Biochemist: The target is a YbaB/EbfC family nucleoid-associated protein from Nonomuraea: MRPSSMEEDRDYLDRLLTQAETMMRSLAGARARIGRITGTGQAAGGLVSAVADGHGRVRELVVDPRGMRLGAEALGREVGEAMRAAQQDAERQVHDLMAEIDAQAPRLPEALGADFVQERVEQVSREIEARMGSAWPGQ

The starting minibinder is: MDIFEKNFEKVKNAKSVKEIEKALKEFKKEAEKERKKGSVGAKLAQLYLPSFLIAVFPMIILLN

Co-folded model of the target and the binder:
Amino acid sequence: MRPSSMEEDRDYLDRLLTQAETMMRSLAGARARIGRITGTGQAAGGLVSAVADGHGRVRELVVDPRGMRLGAEALGREVGEAMRAAQQDAERQVHDLMAEIDAQAPRLPEALGADFVQERVEQVSREIEARMGSAWPGQ
Amino acid sequence: MDIFEKNFEKVKNAKSVKEIEKALKEFKKEAEKERKKGSVGAKLAQLYLPSFLIAVFPMIILLN
């Protein structure tokens, strides 16, 4: 990459800080919105319904009294189906929210993962320590 | 304020590279806690960490 003027470098750094701040605020908002997500699911022709939250917890399960005619074993299977459907619906909503936020993210390599980021942080720290050490006349 | 936003503010307000390094360690710890909550938390951590890192590099440069 070719060197640029100091003013262009500062402007670029300021834009990165603004982008990061905007993204942090968007992520905090997304995290709050996930807490309000409700997914719904039904089974047994609507005799069983469930509600799940954005963390995958089932919050509500309603069985119509007519569903008791299925017998315990079949009703249990229908309950499981309704719960899974509600959880899948909540998961889709979370996924769509996260995809929306990711589309707004500053451009970083798509392969950027926890291990890659950790290695980069440690590299920066080592470089900082090396600069601090080199500030001493060691000759 | 969200815990990740608090950590971001520590980077913005840092007066030394050592304060940035401390904020990074705290952010990583909170991200790991979020990751352990499940698949939703893991996705959030995947988005938070790169965004936080984008702020670190400018601040290290500006403080030097």

All structures and binding changes here are computational predictions, not observations.

Which direction does binding move with F8I/I60Y?

Structural biologist: Binder F8, in helix 1, rests on target A20, E21 and M24, and I60, in helix 3, on target V124. Predicted binding drops sharply. No reliable bound arrangement emerges, and neither substitution can be blamed alone.

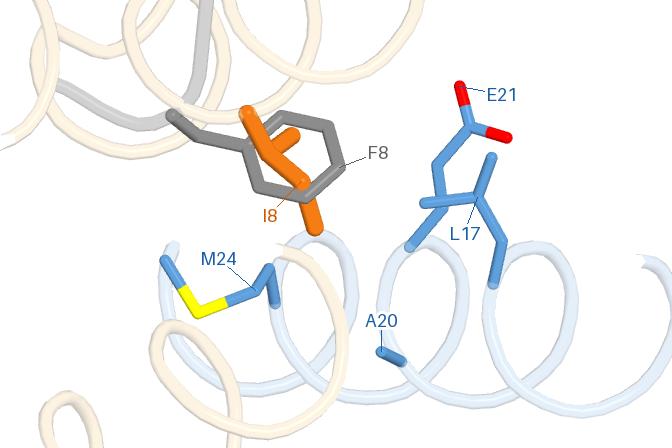
F8I near target L17, A20, E21 and M24, with the old side chain gray, the new one orange and target residues blue. These views use one predicted model apiece and draw its polar contacts as dashes; a bond that most other predictions lack is treated as absent in the text.

Biochemist: How does I3L/F4V/K43L compare with the start?

Structural biologist: F4 lies against target R31, which I3 only grazes, and K43 brushes target H95. This candidate probably underperforms by a wide margin. It cannot be placed confidently on the target; shrinking F4 may contribute.

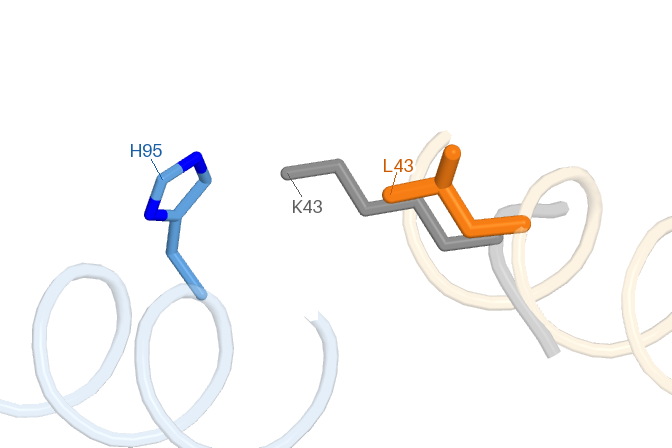
K43L near target H95, with the variant laid onto the earlier design's pose.

Biochemist: Is F8L/L44F/L53F expected to increase affinity?

Structural biologist: F8 covers the target's A20, E21 and M24 patch; in helix 3, L44 meets target R31, I34 and M98, and L53 meets V117. No, little change is expected, so the start remains the working design. L8 holds the same patch, while F44 adds target A30 and F53 adds A114. Binder K43 gains a salt bridge but Y48 loses its hydrogen bonds, so gains and losses may cancel.

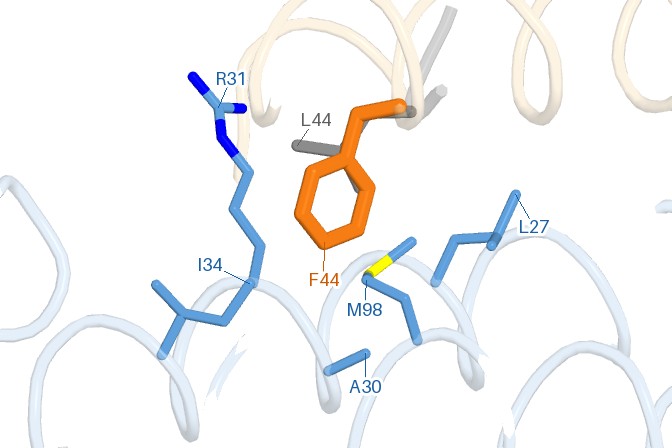
L44F among target L27, A30, R31, I34 and M98.

Biochemist: Does Y48W/L49Y retain, exceed or fall short of the working design's binding?

Structural biologist: Y48 contacts target M24, L27 and R31 and hydrogen-bonds to the backbone of L27 and A28; L49 skims target A114. The prediction falls short. W48 touches target M24, L27 and A28 without those bonds, and Y49 finds no steady partner. Losing the hydroxyl at 48 is a plausible cost.

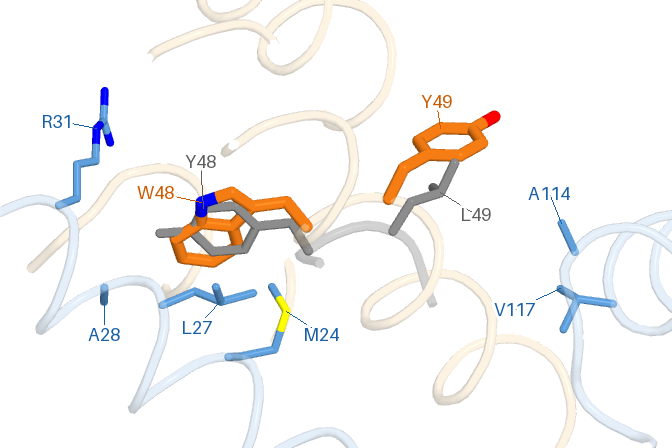
Y48W/L49Y with target M24, L27, A28, R31, A114 and V117.

Biochemist: Would you keep D2Y/V17D/P50W or drop it?

Structural biologist: D2, in the opening loop, pairs with target R31; V17, in helix 2, touches target I128; P50 touches target L108. Drop it; predicted binding suffers badly. No dependable complex forms in the model, perhaps because a salt bridge goes and a hydrophobic contact becomes charged.

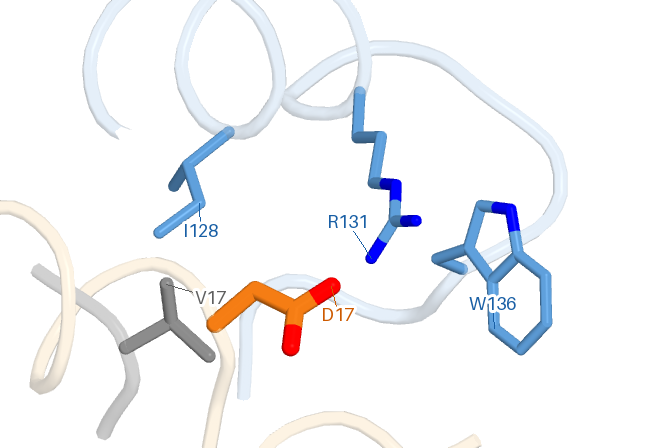
V17D near target I128, R131 and W136.

Biochemist: What do you predict for complex formation with A42K?

Structural biologist: A42, in helix 3, has no lasting target contact. Complex formation is predicted to be favoured, and this becomes the working design. K42 has no partner either, so any effect seems indirect: binder E21, L24 and K25 gain contacts with target E122, V117 and Q118, respectively.

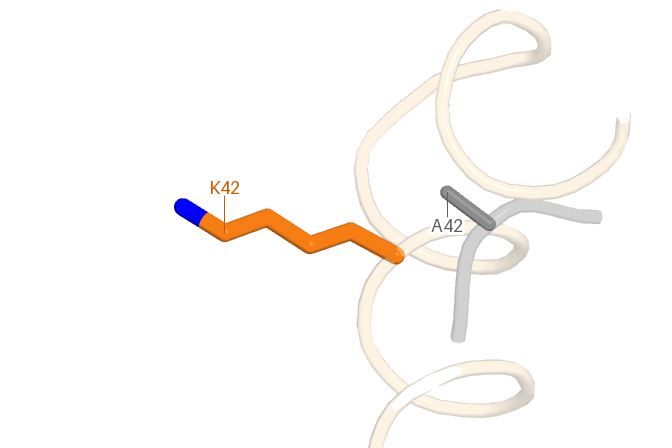
A42K, with no target residue close enough to draw.

Biochemist: Which way does binding go with F8R?

Structural biologist: F8 sits on target A20, E21 and M24. Steeply downward, in the prediction, with no convincing placement. Although arginine could pair with target E21, the patch apparently needs hydrophobic cover.

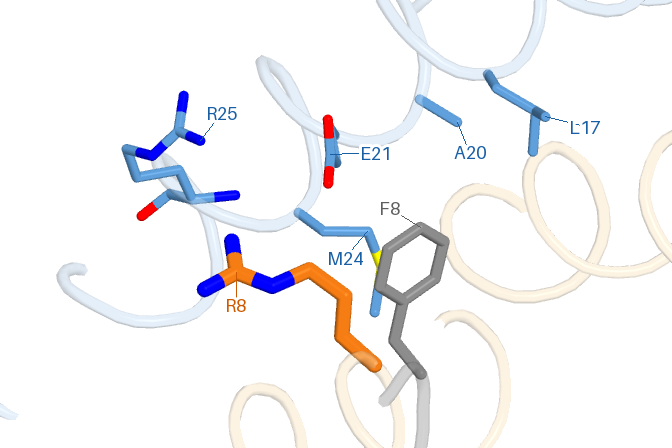
F8R near target A20, E21, M24 and R25.

Biochemist: How does F8I/E21R/I60M fare against the working design?

Structural biologist: F8 occupies its usual patch, binder E21 hydrogen-bonds to target S125 near the like-charged E122, and I60 touches target V121 and V124. It probably does far worse. I8 still reaches the patch, R21 pairs with target E129 as binder K18 loses that pairing, and M60 keeps only V124. These contacts hardly explain so large a loss.

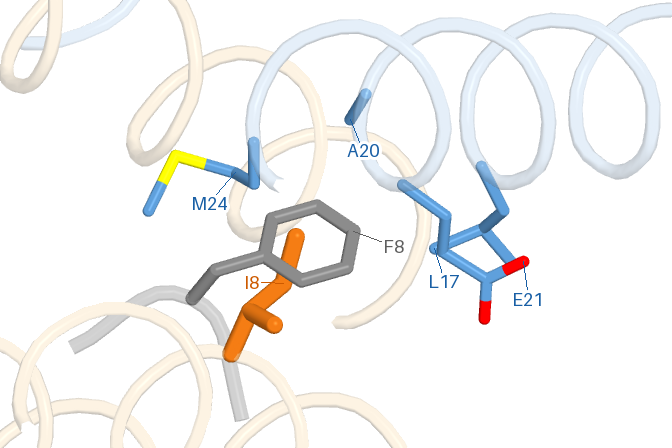
F8I beside target L17, A20, E21 and M24.

Biochemist: Should we expect higher affinity from L62Y?

Structural biologist: L62, late in helix 3, leans on target R10 and L13. No, essentially no change is expected, and it isn't carried forward. Y62 trades R10 for hydrogen bonds to target D14, which may only repay the cost of displacing water.

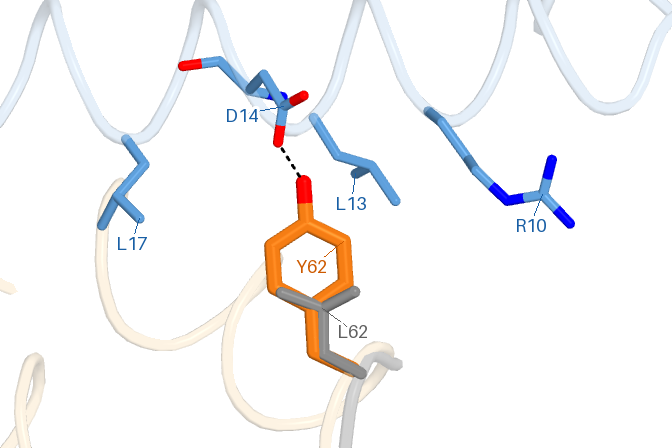
L62Y with target R10, L13, D14 and L17.

Biochemist: Does K37L/P50K match, exceed or trail the working design?

Structural biologist: K37, in helix 2, sits near the likewise positive target R31, and P50 touches target P106 and L108. It exceeds it in predicted binding, and both substitutions stay. L37 makes no steady contact, while K50 meets target M23 and forms a salt bridge with D102. Relieved repulsion and the new pairing could each help.

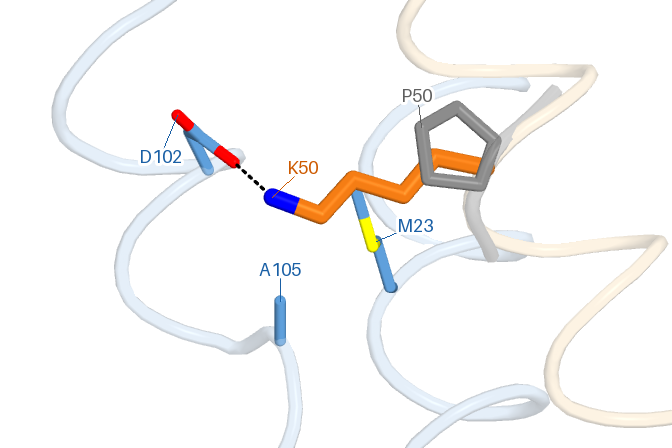
P50K near target M23, D102 and A105, with the old binder laid onto the new pose.

Biochemist: Keep or drop F8H/K50F?

Structural biologist: F8 covers its patch, and K50 engages target M23 and D102. Drop it; modelled binding weakens. H8 keeps the same neighbours but is more polar, and F50 loses both partners. Either could be responsible.

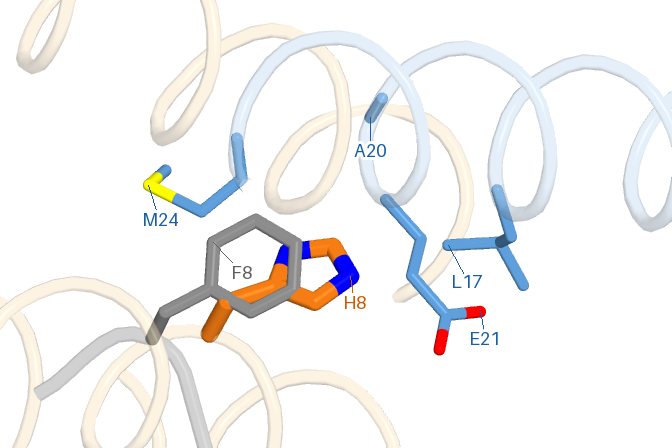
F8H beside target L17, A20, E21 and M24.

Biochemist: How should F8A/L24K/F27M affect complex formation?

Structural biologist: Binder F8 and F27 both touch target M24, while binder L24 now has no stable contact. Complex formation is predicted to be strongly disfavoured. The placement is too uncertain to read contacts, but removing both rings around M24 probably hurts.

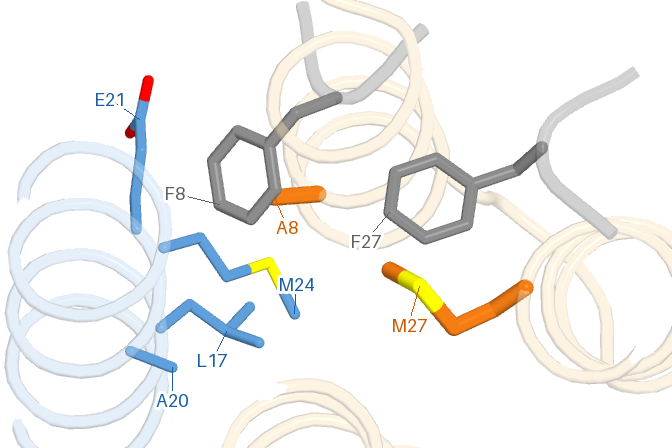
F8A/F27M near target L17, A20, E21 and M24.

Biochemist: Where does binding move with F8V alone?

Structural biologist: F8 spans target A20, E21 and M24. Far downward, by prediction. V8 reaches only M24, suggesting that being hydrophobic is insufficient without the reach and shape to fill this site.

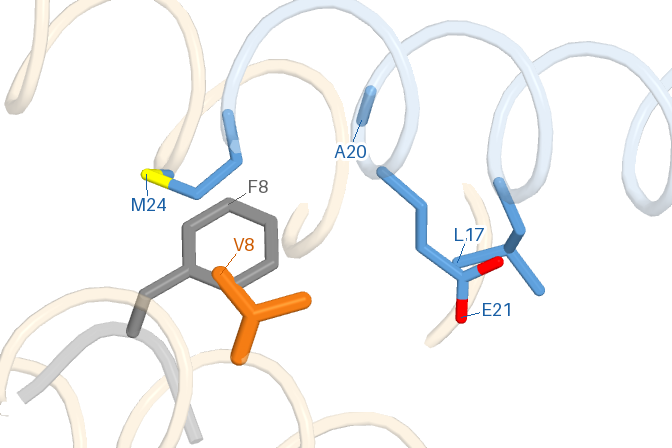
F8V beside target L17, A20, E21 and M24.

Biochemist: How do you rate V40L against the working design?

Structural biologist: V40, early in helix 3, touches target I34. The candidate probably underperforms severely. Yet L40 keeps I34 and adds target V94 and M98, so the contacts offer no clear explanation; the extra bulk may disturb how the helix sits.

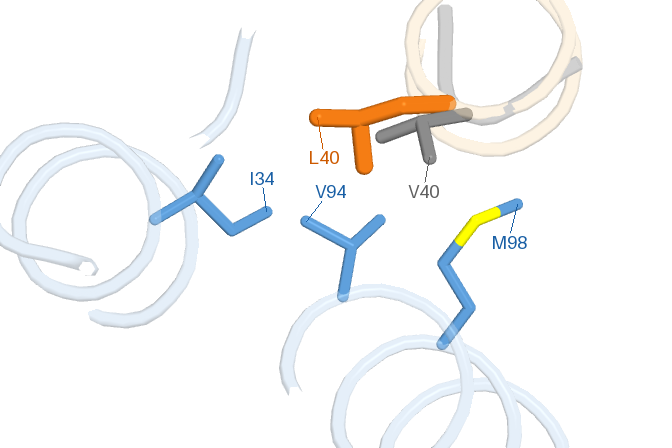
V40L near target I34, V94 and M98, with the old binder laid onto the new pose.

Biochemist: Is K12N/V17E/S51F expected to raise affinity?

Structural biologist: K12 forms a salt bridge with target E21, V17 touches target I128, and S51 meets target M23 and hydrogen-bonds to the backbone of A20 and M24. No, a large decrease is expected. F51 contacts target M23, M24, L27 and A105, but those hydrogen bonds, the salt bridge and the I128 contact disappear, which probably outweighs the added packing.

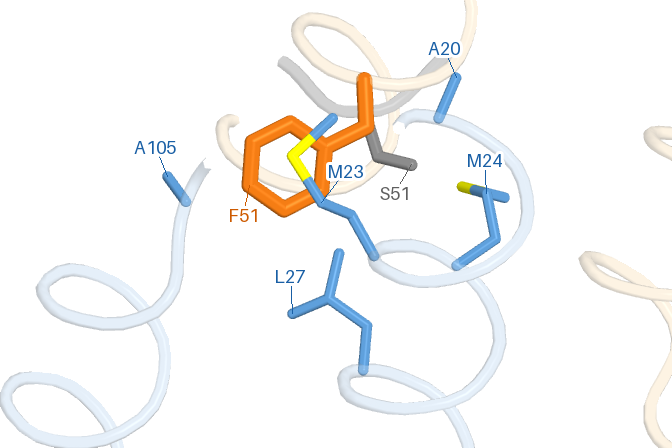
S51F among target A20, M23, M24, L27 and A105.

Biochemist: Does K43W/S51Y/P58I retain, exceed or fall short of the current binding?

Structural biologist: K43 touches target M98, S51 has the contacts just described, and P58 meets target L13 and L17. Computed binding exceeds it, making this the working design. W43 adds target I101, Y51 lies against target A20, M23 and P106, and I58 adds target L16. Broader hydrophobic cover and removing a helical proline may help, though no substitution is isolated.

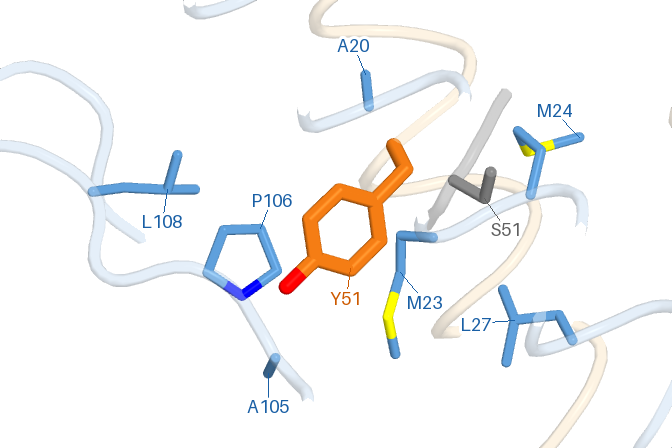
S51Y among target A20, M23, M24 and P106.

Biochemist: Would you keep D2S/K12L/E34G?

Structural biologist: Binder D2 and E34 form salt bridges with target R31, and K12 with target E21. I would drop it; predicted binding suffers. S2 only grazes R31, L12 keeps just target L17, and G34 loses contact. The missing charge pairs are a likely cause, and glycine may loosen helix 2.

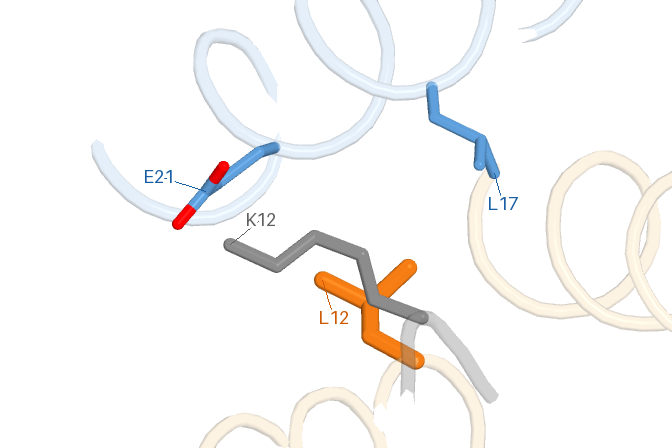
K12L near target L17 and E21.

Biochemist: Which design comes out best overall?

Structural biologist: The one carrying K37L/A42K/K43W/P50K/S51Y/P58I, predicted to bind far better than the start, with a confidently modelled interface: MDIFEKNFEKVKNAKSVKEIEKALKEFKKEAEKERKLGSVGKWLAQLYLKYFLIAVFIMIILLN

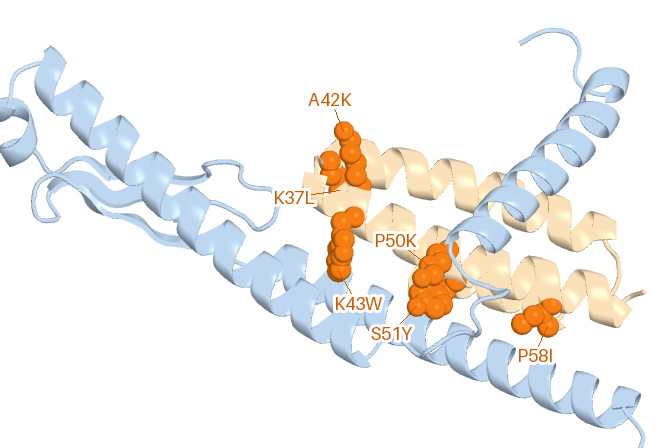
The final complex, target pale blue and binder pale orange, with side chains that differ from the start as orange spheres.

Biochemist: What does this target want from a binder?

Structural biologist: The predictions favour a large hydrophobic residue at binder position 8, over target A20, E21 and M24. Phenylalanine serves, and leucine is tolerated in one combination. Along helix 3 they favour V40 against target I34, W43 against M98 and I101, Y48 bonding to the backbone of L27 and A28, Y51 against M23 and P106, and I58 against L13, L16 and L17, although W43, Y51 and I58 are supported only as a set.

Around that core, they favour complementary charges: binder D2 and E34 beside target R31, and K12 beside target E21. Lysine at 42 is also favoured, as is lysine at 50 together with leucine at 37. They argue against small, beta-branched or polar residues at 8, leucine at 40, and combinations that sacrifice those salt bridges. Extra contacts alone do not ensure better predicted binding.